# Mutations in a nanobody designed against a bacterial dehydratase

A glycine at the very end of the target chain was the most distinctive residue of the site, offering exposed backbone beside a helix and a cluster of phenylalanines. The target was a putative pterin-4-alpha-carbinolamine dehydratase from bacteria, and the binder was a nanobody (VHH).

Target sequence: MSIIEAGLAVADLEGWVPAEDGKSISKSFEFEDFKQAWAFMSACADKAEEMDHHPNWSNVYNVVDVALMTHDAGGVTEKDMKLARYMNEVSG

Starting binder sequence: QVQLVESGGGLVQAGGSLRLSCAASGFTISNYAMAWFRRAPGKEREFVAAILPGTDSEYYTDSVKGRFTISRDHAKNTVSLQMNSLRPEDTAVYYCARKRGIKNPRDESTYDYWGQGTRVTVSA

The two are predicted to dock like this:
């Protein structure tokens, strides 16, 4: 599994930003209410389990904060890219 | 290729019930928001109901709350609209629609694929 430079990774990922250390990417998703935020998390959880690749995330009311990295690789990989693209699609 | 095919429309007396069905092909409905919109004669198309991915959370326009129920069958890849206590003002062509994401489920401009519609006529 190949590490992707975080700045390059986010170039094609709307709204995602690289961490200062270049080892993760993150995005904050805001919804109308908790019901929508929870629907987003539930759909993403199903995808994460299918991929066996899980986000580091938190939720406060209508906001979901997400950070993605591949711990075994020590950086951003195509698994993170795939999950980030899915999250962008579901959030729209 | 994505297709949505509505069925179940017809003529019904006020107070009656109908169940509309939307068969989806070319994609898995479980991953999308799905909705019903309607266009009454001489009116613009308006939102009726939506169901979100993940939790199947439901949204309704005020005039149908308590009378209509949106649901989906993930295994059959279909979306349904159960319409009870029908009124003449429910007379319209009903359209099934697909939306990629969760936000703005009532906004028709956010839906990317539409069925041809099924006609519902409610007589007094």
């Amino acid at each position: 599994m190949s590490i992707i430079e975080a700045g390059l990774a986010v170039a094609d990922l709307e709204g995602w930003v690289p961490a200062e250390d270049g080892k993760s990417i993150s995005k904050s998703f805001e919804f109308e209410d908790f019901k929508q935020a929870w629907a987003f998390m539930s759909a993403c959880a199903d995808k994460a389990e299918e991929m066996d690749h899980h986000p580091n995330w938190s939720n406060v009311y209508n906001v979901v904060d997400v950070a993605l990295m591949t711990h075994d690789a020590g950086g951003v990989t195509e698994k993170d890219m795939k999950l980030a693209r899915y999250m962008n699609e579901v959030s729209g | 290729q994505v297709q949505l095919v509505e069925s179940g429309g017809g003529l019904v007396q006020a107070g009656g019930s109908l169940r509309l069905s939307c068969a989806a092909s070319g994609f898995t409905i479980s991953n999308y928001a799905m909705a019903w919109f309607r266009r009454a004669p001489g009116k613009e198309r308006e939102f009726v109901a939506a169901i979100l991915p993940g939790t199947d959370s439901e949204y309704y326009t005020d005039s149908v709350k308590g009378r209509f129920t949106i649901s989906r069958d993930h295994a059959k890849n279909t979306v349904s609209l159960q319409m009870n206590s029908l009124r003449p003002e429910d007379t319209a062509v009903y359209y099934c629609a697909r939306k990629r994401g969760i936000k703005n489920p009532r906004d028709e401009s956010t839906y990317d694929y539409w069925g041809q519609g099924t006609r519902v006529t409610v007589s007094a």

All complexes were computed models, so the binding outcomes were predictions and not measurements. Residues were numbered sequentially along each chain, without an antibody numbering scheme.

In the starting model, the binder's CDR2 loop lay against target Lys35, Trp38 and Ala39. In CDR3, Lys99 hydrogen-bonded to the backbone of the target's terminal Gly92, and Arg100 formed a salt bridge with target Glu89.

## Trial 1. Ile102 to Val

Mutating Ile102 to Val in CDR3 improved the modelled interface. The isoleucine had packed against target Phe31, Gln36, Ala39, Phe40 and Val90. Valine gave up the packing against Val90 but kept the rest, along with the backbone hydrogen bonds to target Val90 and Gly92. No new contact explained the gain, although the smaller side chain may have fitted this largely hydrophobic pocket more easily. Val102 was carried forward.

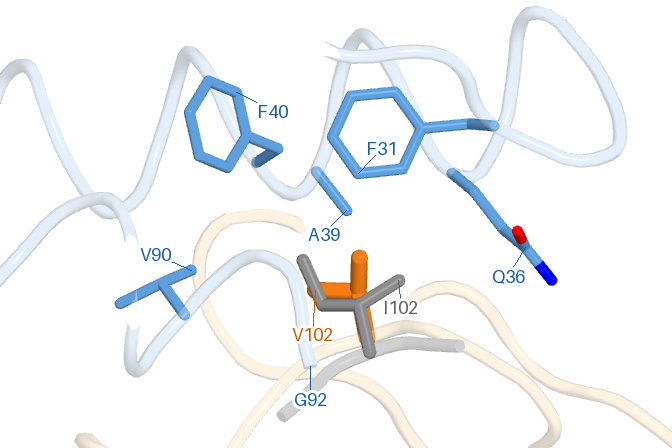
Ile102 to Val, with the old side chain in gray, the new one in orange, and target Phe31, Gln36, Ala39, Phe40, Val90 and Gly92 in blue. Only one of the repeated predictions is pictured each time, with dashes for its possible hydrogen bonds; some don't hold up in repeat predictions, and the text doesn't count them.

## Trial 2. Ser57 to Trp

Ser57 to Trp, in CDR2, gave a predicted loss. Serine had touched only target Lys35, whereas the indole also reached Phe34 and Trp38, and binder Tyr59 gained a hydrogen bond to target Asp33. The added contacts did not account for the result, which may have reflected the cost of accommodating a bulky ring. Ser57 was retained.

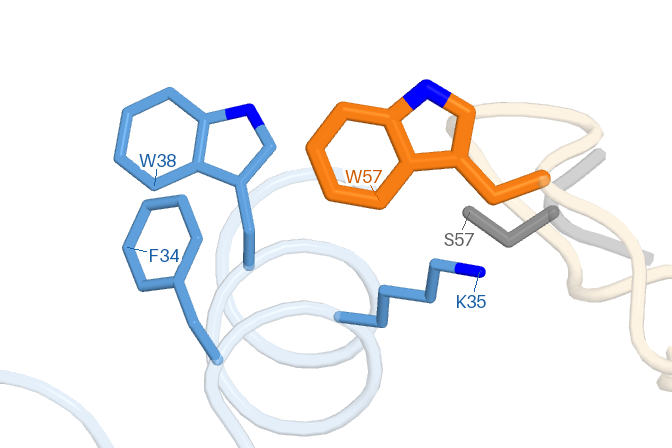
Ser57 to Trp beside target Phe34, Lys35 and Trp38.

## Trial 3. Lys103 to Arg

With Lys103 to Arg in CDR3, the design was superior by the score and became the running best. Lysine had hydrogen-bonded to the backbone of target Glu30, packed against Phe31, Ser91 and Gly92, and paired its own backbone with that of Gly92. Arginine preserved all of this and added a hydrogen bond to the backbone of Ser91. Its guanidinium group, with several spread-out donors, was probably better at bridging these separate stretches of the target. Elsewhere, binder Tyr59 gained a hydrogen bond to target Asp33, while binder Ser57 lost contact with target Lys35.

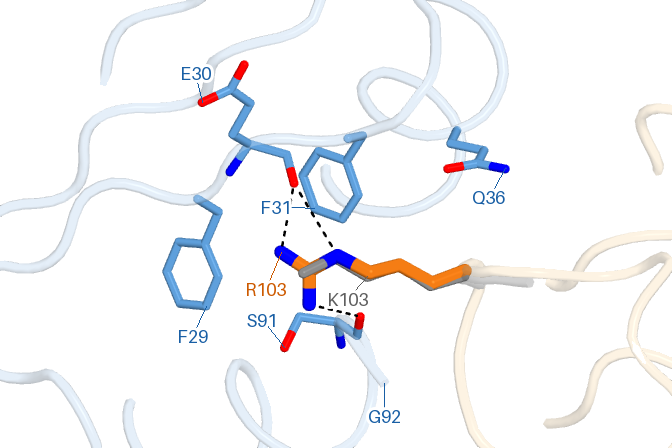
Lys103 to Arg among target Phe29, Glu30, Phe31, Gln36, Ser91 and Gly92.

## Trial 4. Leu52 to Glu and Pro53 to Lys

The paired CDR2 mutations Leu52 to Glu and Pro53 to Lys produced a large predicted loss. Leucine had rested on target Gln36 and Ala39, and proline had grazed Ala39. The mutant could not be placed reliably on the target, so its contacts were unknown. Charges beside a nonpolar patch or an altered loop shape were plausible causes, but neither mutation could be singled out. Both were discarded.

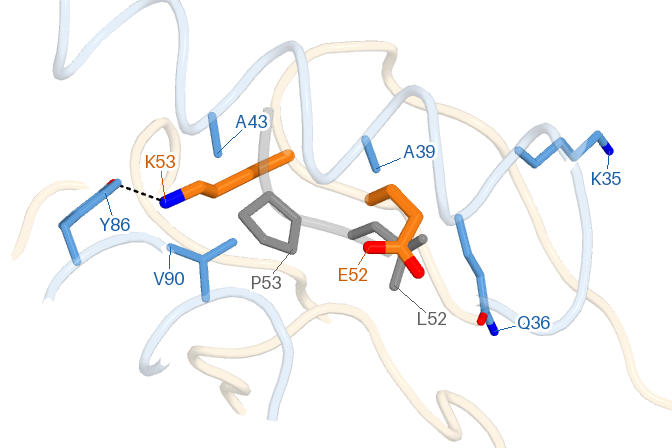
Leu52 to Glu and Pro53 to Lys, with target Lys35, Gln36, Ala39, Ala43, Tyr86 and Val90.

## Trial 5. Gly54 to Ile

Gly54 to Ile in CDR2 brought a predicted gain and was kept. Glycine had only skimmed target Ala39, Ser42 and Ala43, whereas isoleucine packed against Ser42 and Ala43. These small residues probably left room on the helix face for an aliphatic side chain to fill. Binder Leu52 and Ser57 also picked up contacts with target Lys35.

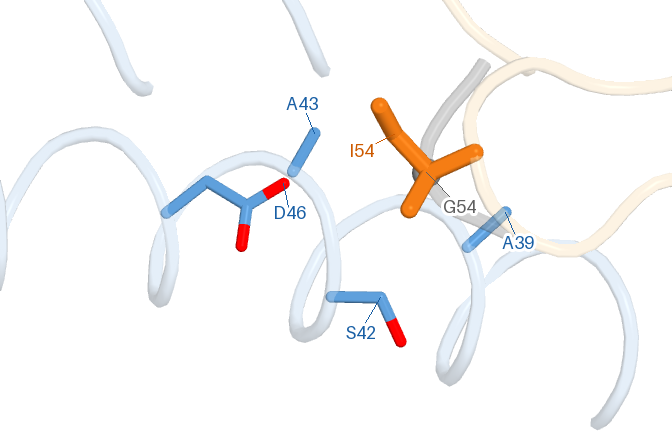
Gly54 to Ile facing target Ala39, Ser42, Ala43 and Asp46.

## Trial 6. Ile54 to Val

Ile54 to Val left the modelled interface essentially unchanged. Valine covered target Ser42 and Ala43 as isoleucine had, suggesting that either beta-branched side chain was enough for this patch. The running best kept Ile54.

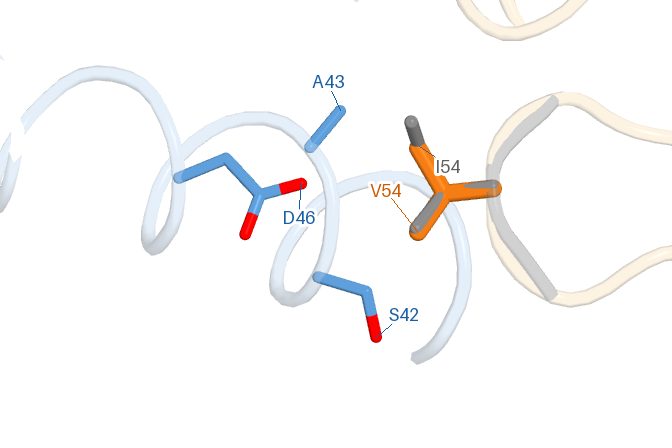
Ile54 to Val next to target Ser42, Ala43 and Asp46.

## Trial 7. Ser30 to Arg and Asn104 to Arg

When Ser30 to Arg in CDR1 was combined with Asn104 to Arg in CDR3, the modelled interface improved. Ser30 had made no lasting contact, but Arg30 formed a salt bridge with target Asp46. Position 104 stayed peripheral, with asparagine brushing target Gln36 and arginine brushing Glu32 as well. The salt bridge was the most visible change, and added positive charge may have suited both acidic neighborhoods. Neither mutation was tested alone, so the gain belonged to the pair, and both were carried forward.

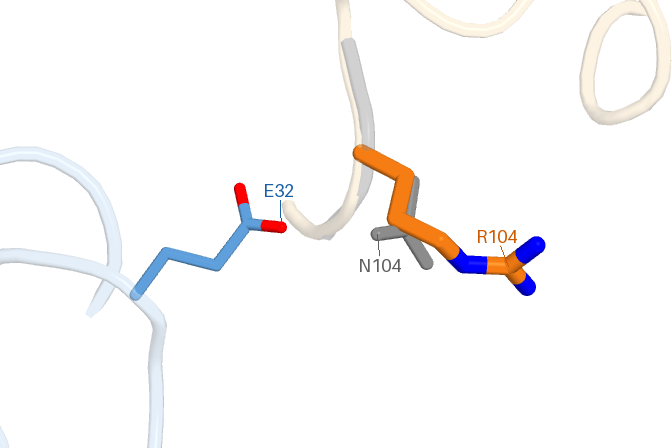
Asn104 to Arg near target Glu32.

## Trial 8. Ile54 to Val

Ile54 to Val, repeated on the new running best, again scored about level with it. Both side chains packed against target Ser42 and Ala43, so the added arginines had apparently not altered the tolerance of this position. Ile54 remained.

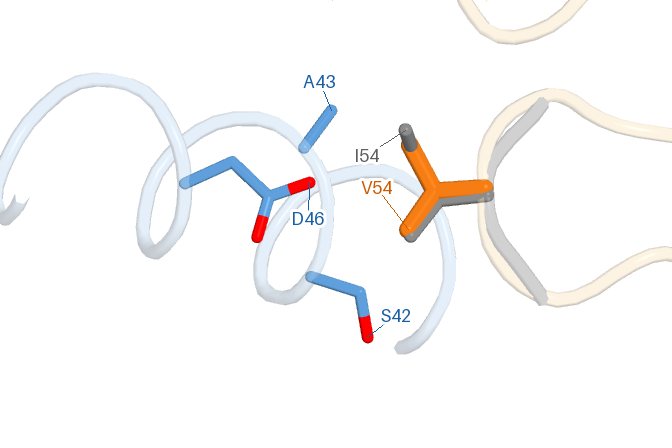
Ile54 to Val with target Ser42, Ala43 and Asp46.

## Trial 9. Thr55 to Tyr

After Thr55 to Tyr in CDR2, the modelled interface deteriorated sharply. Tyrosine met the same target residues as threonine, Trp38 and Ala39. Binder Ser57 gained a hydrogen bond to the backbone of target Lys35, while binder Leu52 lost its packing against that lysine. These modest shifts did not explain so large a loss, though the ring may have been too bulky to sit close to the helix. Thr55 was retained.

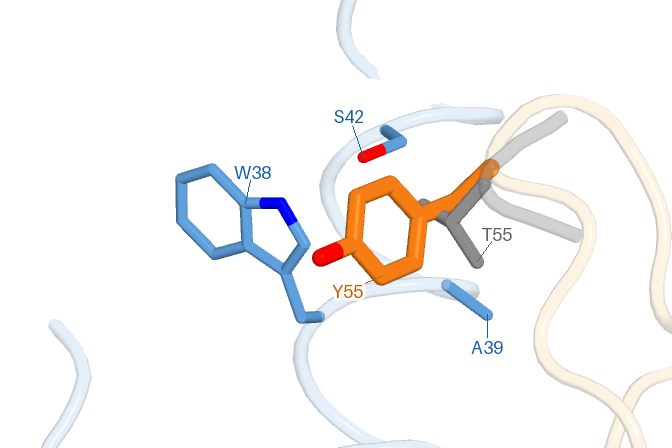
Thr55 to Tyr against target Trp38, Ala39 and Ser42.

## Trial 10. Val102 to Ile

The reversion Val102 to Ile was inferior by the score. Isoleucine restored packing against target Val90 and kept the other pocket contacts and backbone hydrogen bonds. The result agreed with trial 1 in a different sequence background, supporting the inference that the extra carbon crowded the pocket. Val102 stayed in the running best.

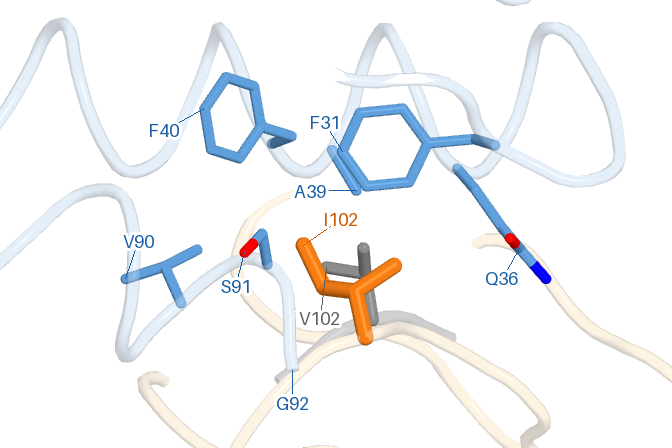
Val102 to Ile among target Phe31, Gln36, Ala39, Phe40, Val90, Ser91 and Gly92.

## Trial 11. Pro53 to Tyr

Pro53 to Tyr in CDR2 led to a large predicted loss and was dropped. Where proline had made only glancing contact with target Ala39, tyrosine packed against target Ala43 and hydrogen-bonded to target Tyr86. Binder Leu52, however, lost contact with target Lys35. Proline restricts the backbone and may have mattered mainly by shaping the loop, a reading also compatible with trial 4.

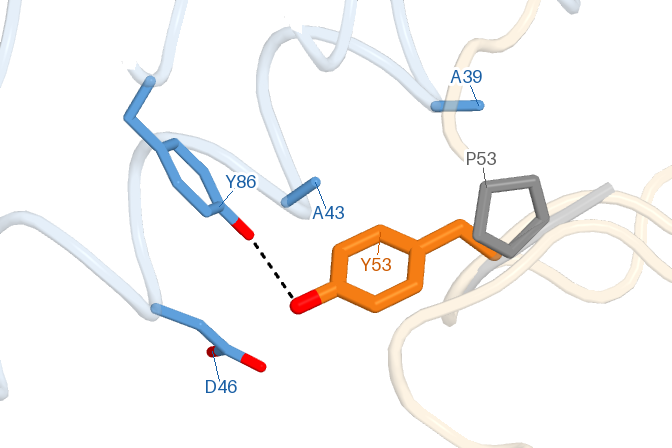
Pro53 to Tyr with target Ala39, Ala43, Asp46 and Tyr86.

## Trial 12. Glu58 to Thr

Changing Glu58 to Thr in CDR2 made no appreciable difference to the prediction. Both residues hydrogen-bonded to target Lys35 through their backbone, which probably explained why the acidic side chain was dispensable. Glu58 was left in place.

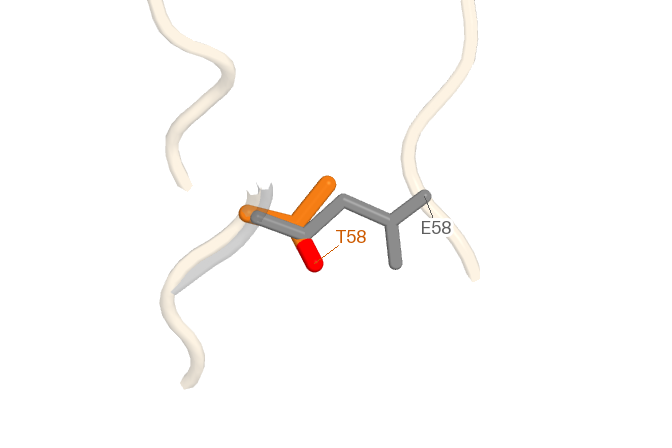
Glu58 to Thr, with no target residue close enough to be drawn.

## Trial 13. Pro105 to Leu

Pro105 to Leu in CDR3 was roughly neutral by the score. Proline had lightly touched target Glu32 and Gln36, and leucine grazed only Gln36. Binder Val102 gained a backbone hydrogen bond to target Gln36 but lost its packing against Phe40, changes that may have offset each other. The running best kept Pro105.

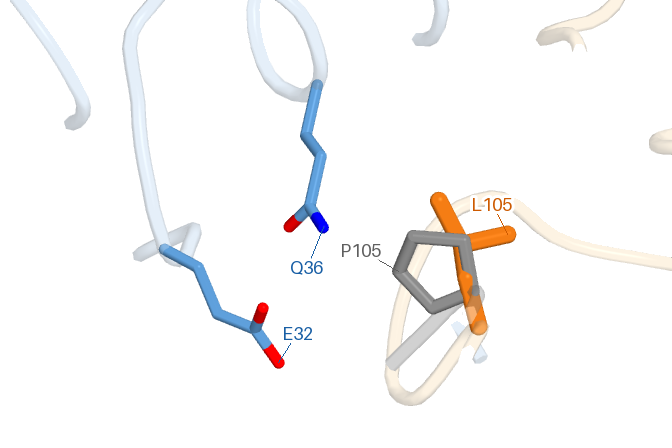
Pro105 to Leu near target Glu32 and Gln36.

## Trial 14. Tyr59 to Leu

With Tyr59 to Leu in CDR2, the modelled interface deteriorated. Tyrosine had hydrogen-bonded to target Asp33 and lain against Asp33 and Lys35. Leucine held no persistent contact, and the backbone hydrogen bond from binder Glu58 to target Lys35 also disappeared. Being shorter and lacking a hydroxyl, leucine was probably unable to engage this polar edge. Tyr59 was retained.

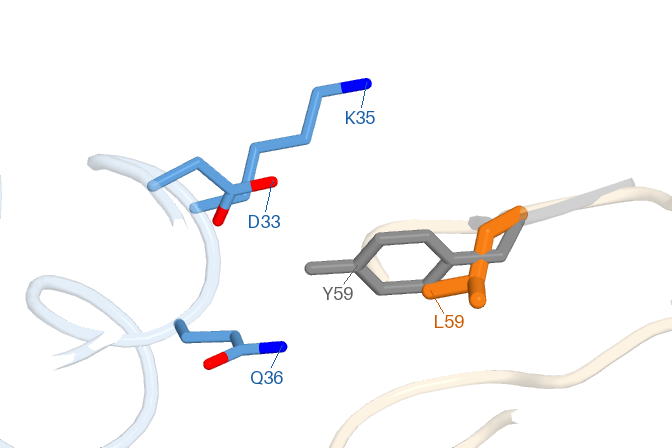
Tyr59 to Leu beside target Asp33, Lys35 and Gln36.

## Trial 15. Arg103 to Glu

Arg103 to Glu was far inferior by the score and was discarded. Glutamate kept the packing against target Phe31, Ser91 and Gly92 and the backbone pairing with Gly92, but lost the hydrogen bonds to the backbones of Glu30 and Ser91. Binder Tyr59 also ceased to pack against target Asp33. A carboxylate cannot donate hydrogen bonds to carbonyls, and it may also have been repelled by nearby acidic groups, including the target's C terminus.

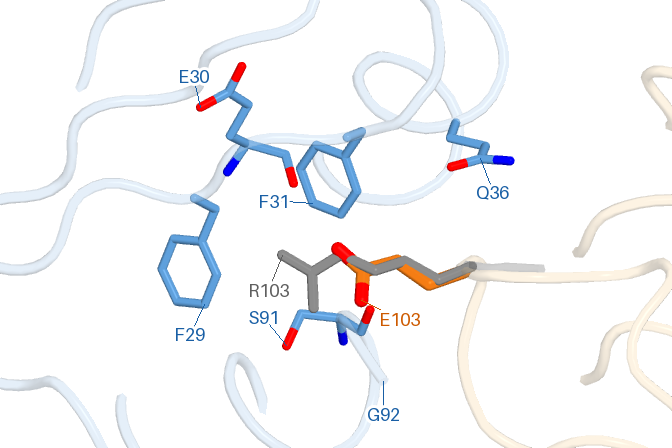
Arg103 to Glu among target Phe29, Glu30, Phe31, Gln36, Ser91 and Gly92.

## Trial 16. Ser57 to Ala

Ser57 to Ala yielded neither a clear predicted gain nor a loss. Alanine packed against target Lys35 as serine had. Together with the tryptophan result, this suggested that small size mattered more here than the hydroxyl. Ser57 was kept.

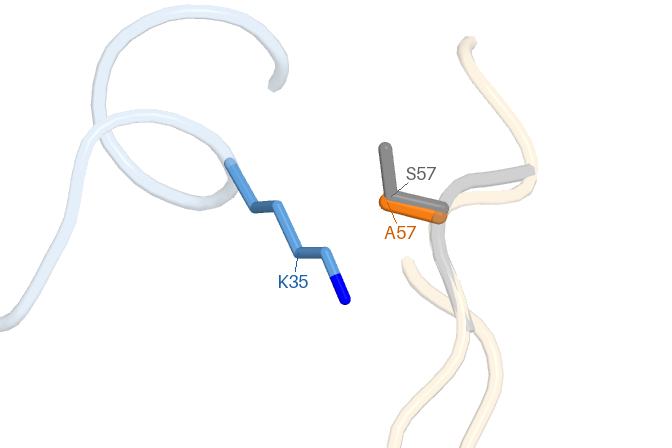
Ser57 to Ala next to target Lys35.

## The final design and what the predictions favored

The overall best design emerged from trial 7 and was far superior to the start by the score, with a confidently predicted interface. It carried Ser30 to Arg, Gly54 to Ile, Ile102 to Val, Lys103 to Arg and Asn104 to Arg.

Final binder sequence: QVQLVESGGGLVQAGGSLRLSCAASGFTIRNYAMAWFRRAPGKEREFVAAILPITDSEYYTDSVKGRFTISRDHAKNTVSLQMNSLRPEDTAVYYCARKRGVRRPRDESTYDYWGQGTRVTVSA

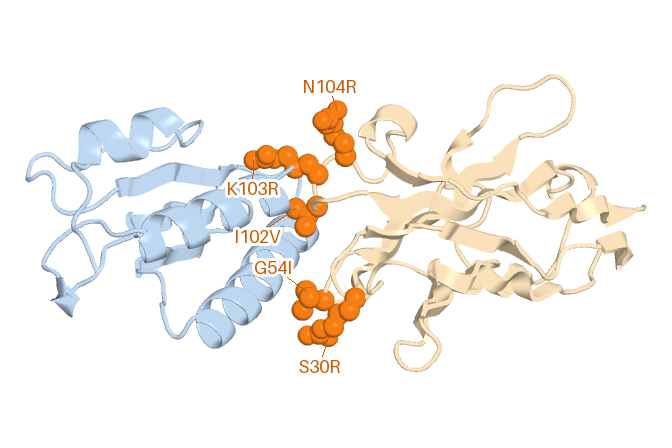
The whole final complex, with the target in pale blue, the binder in pale orange and the side chains that differ from the start as orange spheres.

In CDR3, the predictions favored valine over isoleucine at 102, against target Phe31 and Phe40, and a positively charged hydrogen-bond donor at 103, preferably arginine, facing exposed target backbone. Binder Lys99 and Arg100 also engaged the target's terminal segment but were never varied. Arginines at 30 and 104 were favored as a pair, with Arg30 reaching target Asp46.

Along the target helix, the models preferred isoleucine or valine at binder position 54, compact residues at 55 and 57, and tyrosine at 59 to reach target Asp33. They also supported keeping binder Leu52 and Pro53, while positions 58 and 105 tolerated the substitutions tried. The predictions disfavored an acidic residue at 103, the charged pair at 52 and 53, leucine at 59, and large aromatic side chains at 53, 55 or 57, even where a ring added contacts.